# Designing a minibinder against a thioredoxin domain-containing protein

The target is a thioredoxin domain-containing protein.

Target sequence: MNRIRFVKHIVGAALLAASAATFAGEVPFTQASFDQTVSSGRPAVVYLHASWCPTCRVQKPIVDRLSADPKLKQVTIFIADYDAEAKLKRELKVTQQSTFVVFKDGHEVARSTGQTQEATIRAVFEQAL

Starting binder: PDYITILHIIVAIKRIKLVIELIKEIKENKKKGKSTKEEKKQLKQAIIQVIIHILTTIYLLFL

Computed backbone of the complex, before any changes:
Amino acid sequence: MNRIRFVKHIVGAALLAASAATFAGEVPFTQASFDQTVSSGRPAVVYLHASWCPTCRVQKPIVDRLSADPKLKQVTIFIADYDAEAKLKRELKVTQQSTFVVFKDGHEVARSTGQTQEATIRAVFEQAL
Amino acid sequence: PDYITILHIIVAIKRIKLVIELIKEIKENKKKGKSTKEEKKQLKQAIIQVIIHILTTIYLLFL
Repeated sequence: MNRIRFVKHIVGAALLAASAATFAGEVPFTQASFDQTVSSGRPAVVYLHASWCPTCRVQKPIVDRLSADPKLKQVTIFIADYDAEAKLKRELKVTQQSTFVVFKDGHEVARSTGQTQEATIRAVFEQAL
Repeated sequence: PDYITILHIIVAIKRIKLVIELIKEIKENKKKGKSTKEEKKQLKQAIIQVIIHILTTIYLLFL
């Protein structure tokens, strides 16, 4: 392999890897970014959150800790406003806030509603892996 | 074109599709009186990625 071609391929591969990393972690939900993430087969969790929800107030700090966990760093966690995302709720048939919906390989593999224990929520999120 | 170059083209196309959908979503949300702050932030990031992948493709093909 020519040394110039080898360097070009290393640079090209590094830029591809950097591009893949920019959407991982905890992000605000948009329909476009969610659709692209799931259609690409990347692991994702949708969190339907409402600020008026006492259960969500317990859950959100737990979600923040899980999003920072190295084991889950490749999982994109979408924070979706339960009151604003009518299309998302219709598509996923979610009828209650405090709901996690987990995606692996382009399709839903798990969901949970109302869980407030970190170990339980972690187990649900890990199903994206 | 080699394997890495083809991957950059594919990623550029996916990011262009994302840009188009974000613009559509921004227009829709403005009509509904919803905030578009997060869509605009993601749009800026997506445009930067399109530029990077197009430039990298040119570099791999011609330089």

All structures and binding effects here are computer predictions rather than measurements.

## Trial 1

Q: What does L7->F do in the binder's first helix?

A: It ranks lower than the parent, the best design so far, which here is the starting binder. Phenylalanine offers a larger, aromatic surface, but neither version has a reliable placement on the target. The replacement is dropped.

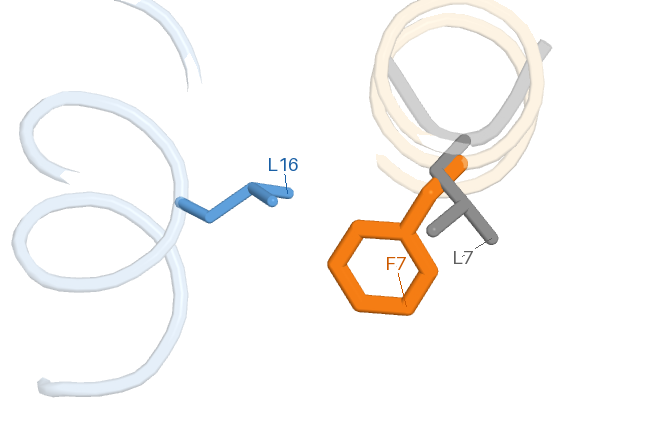
L7->F near target L16, with the old side chain in gray, the new one in orange and target residues in blue. Throughout, dashed lines are the polar contacts of just the one model drawn; only those that persist from model to model count as bonds in the text.

## Trial 2

Q: How does Q42->S fare in the second helix?

A: It is predicted to diminish binding, so Q42 stays. Serine can still form hydrogen bonds but has much less reach. With both poses uncertain, no particular contact explains the drop.

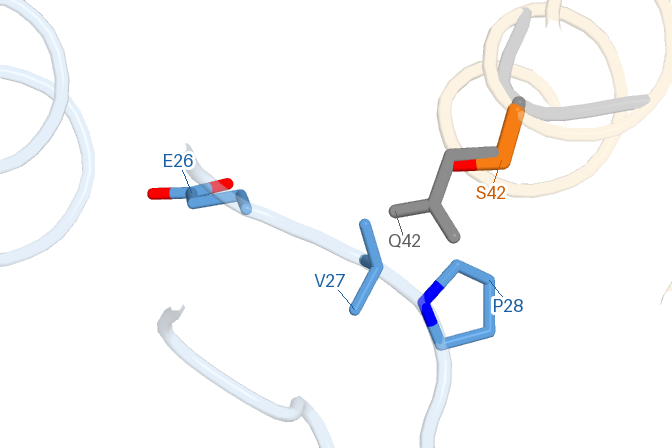
Q42->S with target E26, V27 and P28.

## Trial 3

Q: What comes of E39->R, a charge reversal in the second helix?

A: The variant ranks lower and is set aside. The binder finds no clear docking site with either charge here.

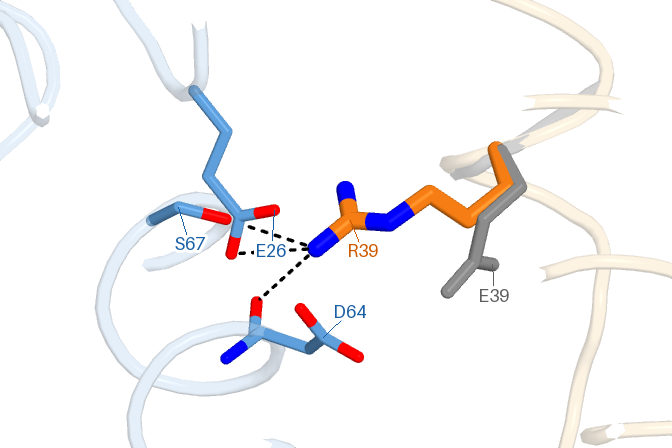
E39->R with target E26, D64 and S67.

## Trial 4

Q: How does L18->S affect the design?

A: The prediction is that it is harmful. A hydrophobic side chain on the first helix becomes small and polar, and the pose remains unresolved. The parent keeps L18.

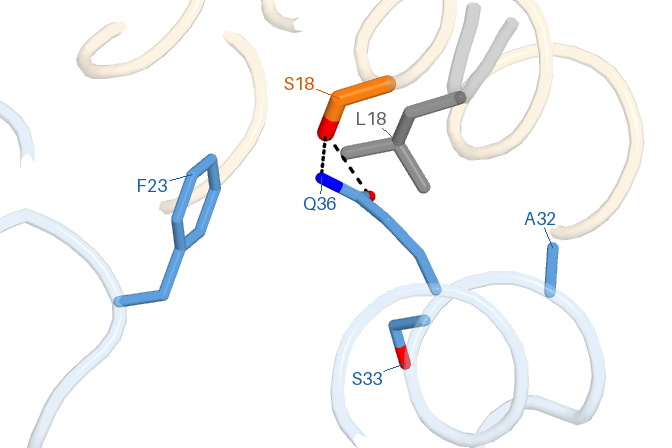
L18->S with target F23, A32, S33 and Q36.

## Trial 5

Q: What happens with H53->Q in the second helix?

A: Predicted binding falls, so H53 stays. Glutamine trades the histidine ring for a flexible amide, but there are no dependable contacts to compare.

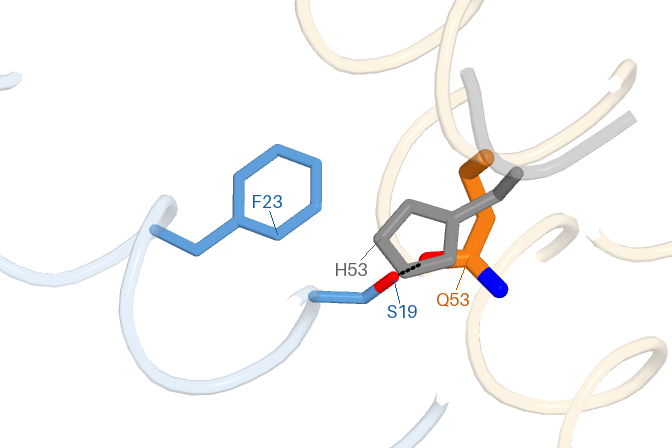
H53->Q with target S19 and F23.

## Trial 6

Q: How do L7->Q/E21->N/E39->P perform together?

A: They rank below the parent and are discarded. The first helix gains amides and the second a proline, which often disrupts helices. The pose is still uncertain, and no single replacement can be blamed.

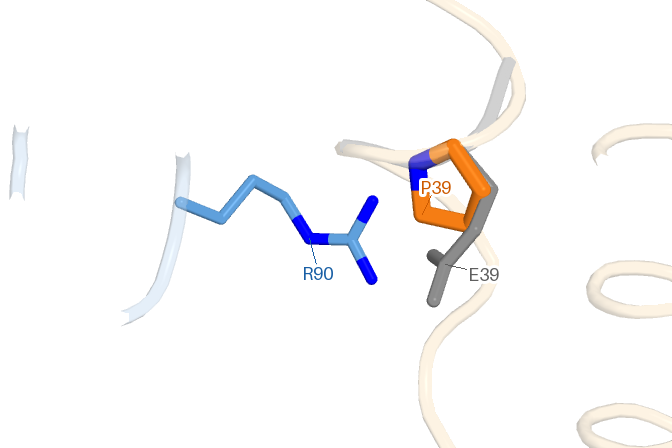
E39->P with target R90.

## Trial 7

Q: What does L60->E do near the end of the second helix?

A: It is predicted to be harmful, and L60 remains. Adding a charge to this hydrophobic stretch leaves the binder without a settled position.

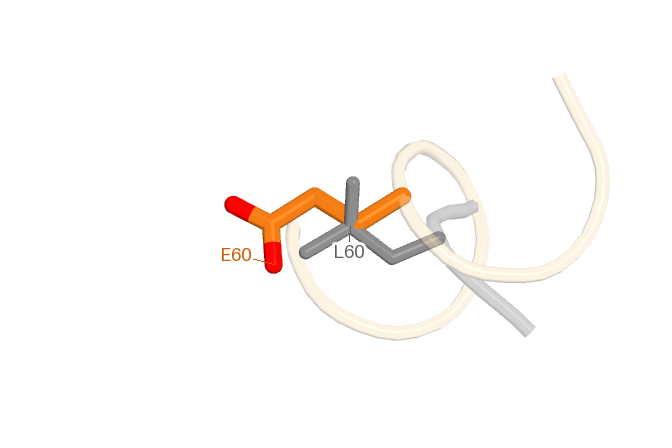
L60->E, with no target residue close enough to draw.

## Trial 8

Q: What is the effect of K14->R/E25->S/E38->Q?

A: The combination ranks lower and is dropped. It retains the positive charge at 14 and removes a negative charge from each helix, without producing a trustworthy interface.

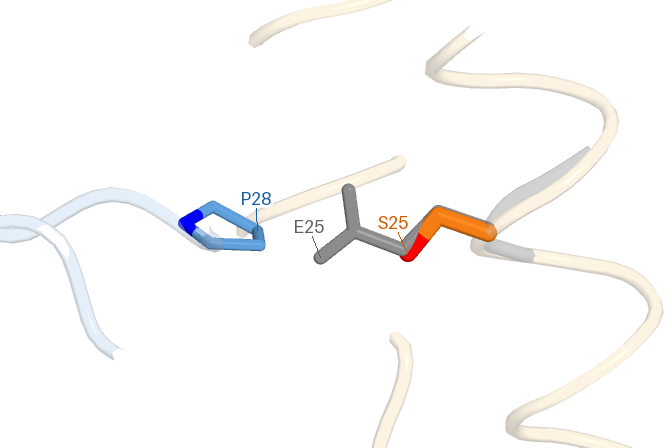
E25->S with target P28.

## Trial 9

Q: How does L7->D compare with the parent?

A: It is predicted to diminish binding. Aspartate is short, charged and poorly suited to helices, though the unresolved pose leaves the cause open. The starting binder remains the parent.

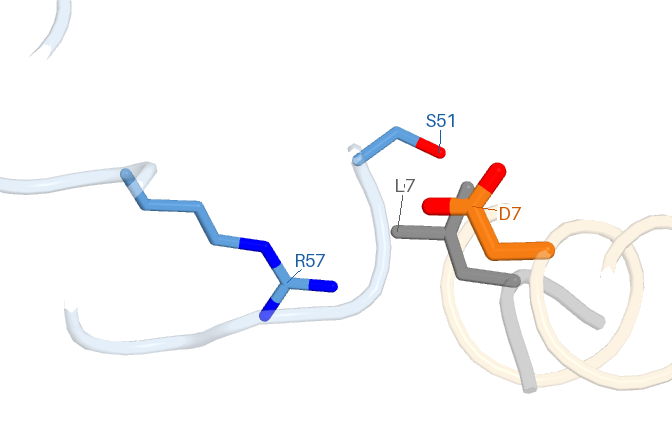
L7->D with target S51 and R57.

## Trial 10

Q: What about H53->T?

A: Like glutamine at this position, threonine ranks lower. The smaller, branched side chain brings no well-defined pose, and histidine is retained.

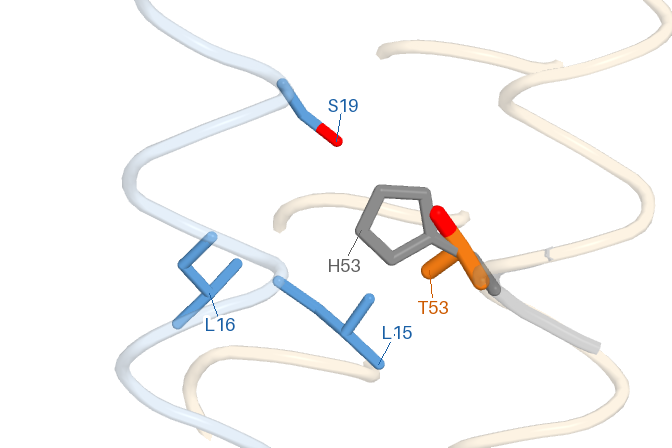
H53->T with target L15, L16 and S19.

## Trial 11

Q: What does E21->N do on its own in the first helix?

A: It is predicted to boost binding greatly, and the variant becomes the parent. The binder now has a well-defined pose, in which N21 only grazes target A32.

So light a contact hardly explains the gain. Perhaps a shorter, neutral side chain lets the helix settle where glutamate did not. The same replacement appeared in the lower-ranked trial 6, suggesting that its companions there masked the benefit.

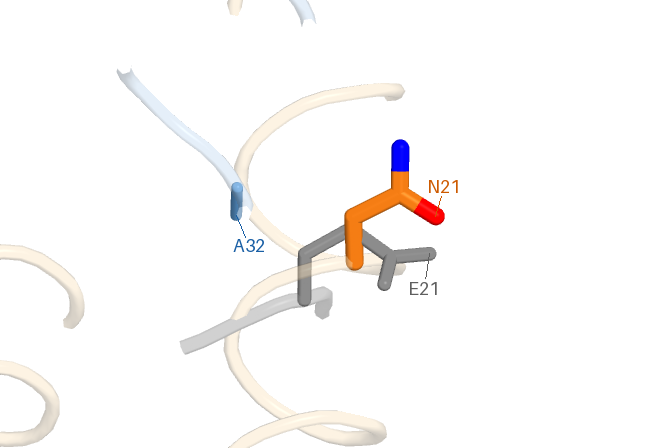
E21->N with target A32.

## Trial 12

Q: How does N21->M/L22->K/E25->I fare along the first helix?

A: It ranks far lower, and the parent stands. The pose becomes uncertain again. In the parent, N21 and L22 lie by target A32, while E25 rests against target T30 and Q31 and hydrogen-bonds to the backbone of Q31 and A32.

Isoleucine's side chain cannot make those bonds, lysine puts a charge at a hydrophobic contact, and methionine is longer than asparagine. Any of these could contribute.

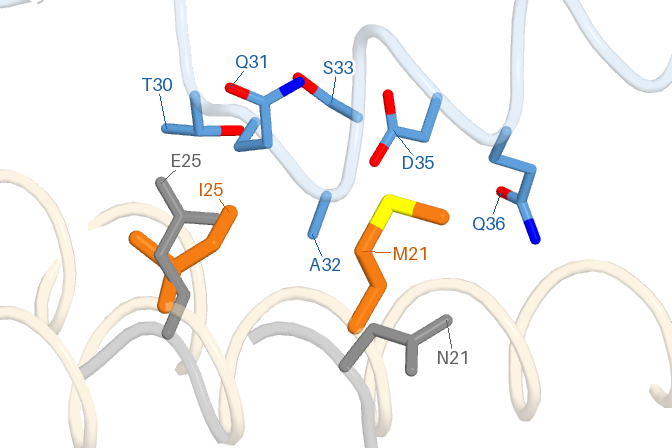
E25->I and N21->M with target T30, Q31, A32, S33, D35 and Q36.

## Trial 13

Q: What comes of E38->A in the second helix?

A: It is predicted to be helpful and is carried forward. Both side chains sit against target P28, but alanine does so without a charge, which plausibly suits proline's nonpolar ring. Alanine also favors helices. Elsewhere, binder E25 shifts its packing from target T30 to A32.

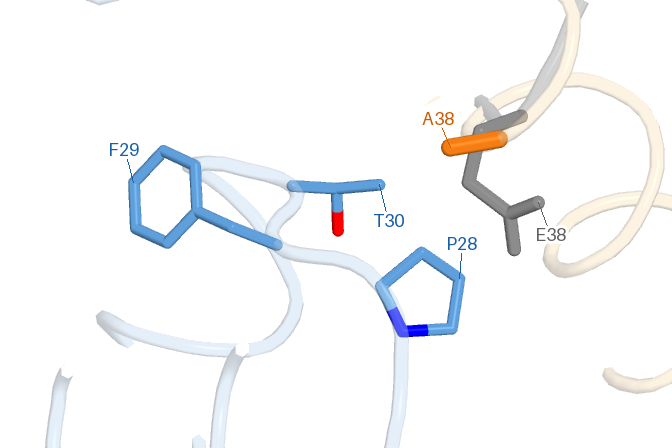
E38->A with target P28, F29 and T30.

## Trial 14

Q: How does the current parent respond to L18->N?

A: Predicted binding drops sharply, so L18 stays. The leucine nestles against target F23, A32 and S33, and with asparagine the binder has no reliable pose. Serine also ranked lower here, so this position probably needs hydrophobic bulk to cover the target's aromatic ring and neighboring alanine.

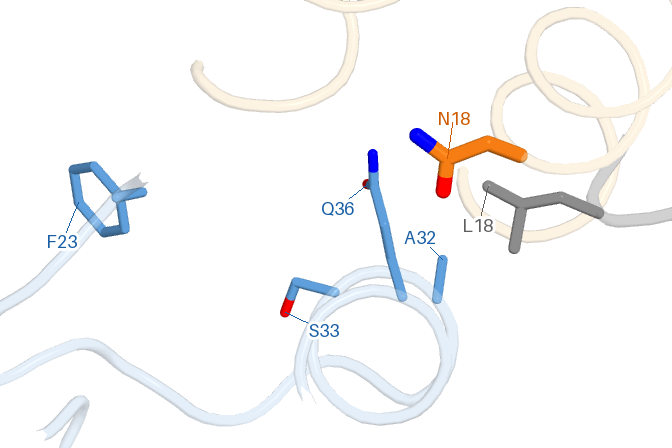
L18->N with target F23, A32, S33 and Q36.

## Trial 15

Q: What does Y59->Q do toward the end of the second helix?

A: It ranks much lower and is not adopted. Tyrosine lies against target K8, whereas glutamine only brushes it. A broad ring likely makes a better partner for lysine's long hydrocarbon chain.

The effects spread, too: binder R15 loses its hydrogen bond to target S19, and binder E25 moves its packing from target A32 back to T30.

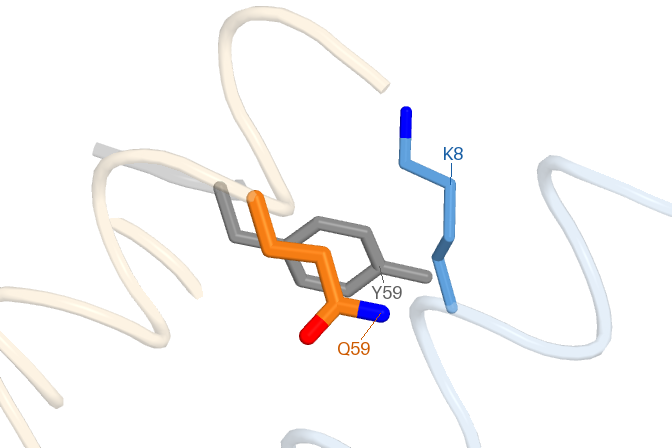
Y59->Q with target K8.

## Trial 16

Q: How does E39->R fare on this parent?

A: It is predicted to be very harmful and is dropped again. E39 rests against target T30, while the arginine variant has no dependable placement. Arginine's extra length or positive charge may fit poorly beside this target loop.

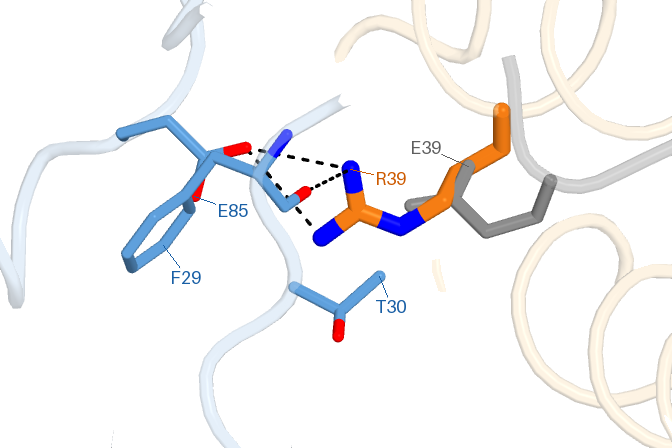
E39->R with target F29, T30 and E85.

## Trial 17

Q: What happens with A38->L?

A: The design ranks far lower, so alanine remains. A38 sits against target P28, and with leucine the pose is no longer clear. Being nonpolar is apparently not enough. Since the long but flexible glutamate still allowed docking, leucine's branched bulk may be the obstacle.

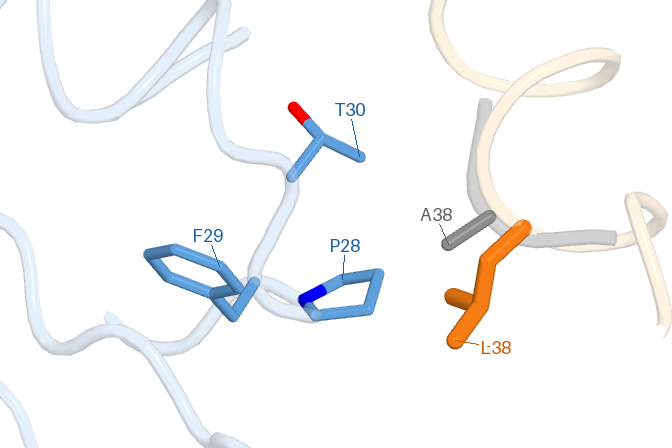
A38->L with target P28, F29 and T30.

## Trial 18

Q: What is the combined effect of K17->D/E39->A/Y59->F?

A: The set is predicted to boost binding and gives a new parent. On the first helix, K17 only skimmed target Q36, whereas D17 hydrogen-bonds to it, a natural pairing of carboxylate and amide.

On the second helix, A39 has less contact with target T30 than glutamate had, and F59 preserves the ring against target K8, suggesting that tyrosine's hydroxyl is dispensable. Binder E25 also switches its packing from target A32 to T30. The new hydrogen bond may help, but none of the replacements was tested alone.

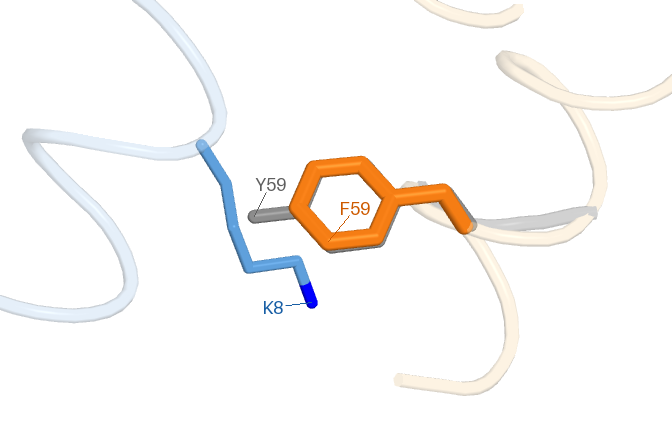
Y59->F with target K8.

## Trial 19

Q: How does V11->I fare in the first helix?

A: It is predicted to be harmless but no improvement, so the parent keeps V11. Both side chains make only glancing contact with target L16 and S19, and the extra carbon seems to add little. Binder H53 loses its packing against target S19, with no clear change in rank.

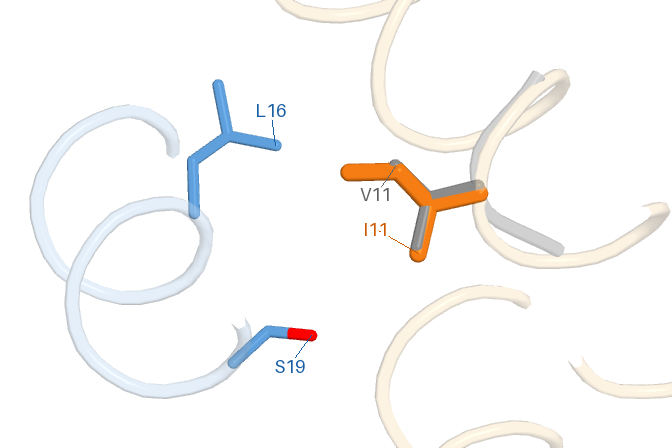
V11->I with target L16 and S19.

## The best design

The trial 18 design is the best overall. It carries K17->D/E21->N/E38->A/E39->A/Y59->F, ranks far above the starting binder and has a confidently predicted interface.

Final binder: PDYITILHIIVAIKRIDLVINLIKEIKENKKKGKSTKAAKKQLKQAIIQVIIHILTTIFLLFL

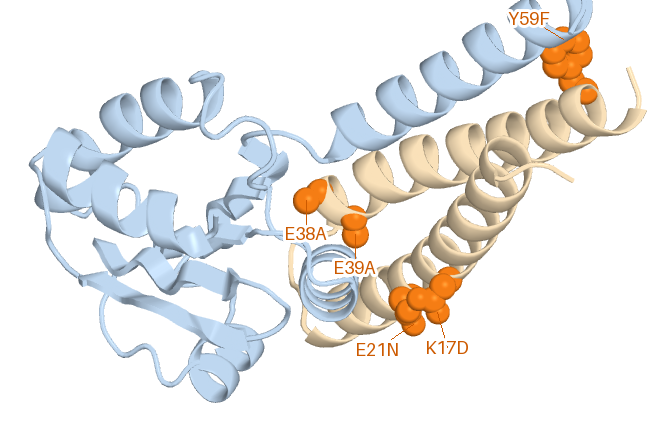
The whole complex, with the target in pale blue, the binder in pale orange and side chains that differ from the start as orange spheres.

## What this target wants from a binder

The predictions favor two helices that combine nonpolar packing with well-placed hydrogen bonds. The clearest preferences are a hydrophobic leucine at binder position 18, against target F23, A32 and S33, and an aromatic ring at 59, against target K8. They also favor a short, neutral asparagine at 21, near target A32, and a small alanine at 38, against target P28. Aspartate at 17, bonding to target Q36, and alanine at 39 are supported only as part of a combination.

Around the target's P28 to S33 stretch, the modelled interface uses binder L22 for packing, E25 for hydrogen bonds to the backbone, and Q42 for bonds to P28, T30 and S33. Nearby, binder K34 forms a salt bridge with target E85.

Along the target helix from K8 to F23, binder I4, L7, H8, T56 and L60 provide packing. Hydrogen bonds link binder D2 to target H9, binder H8 to the backbone of target G12, binder R15 and H53 to target S19, and binder Q49 to target T22. Many of these positions were never varied, or were varied only before a clear pose emerged, so their preferences are less certain.

The predictions argue against small polar residues at binder position 18, glutamate at 21, leucine at 38, arginine at 39, glutamine at 59, and the combined N21->M/L22->K/E25->I replacement. Slightly more bulk at 11 brings no expected gain.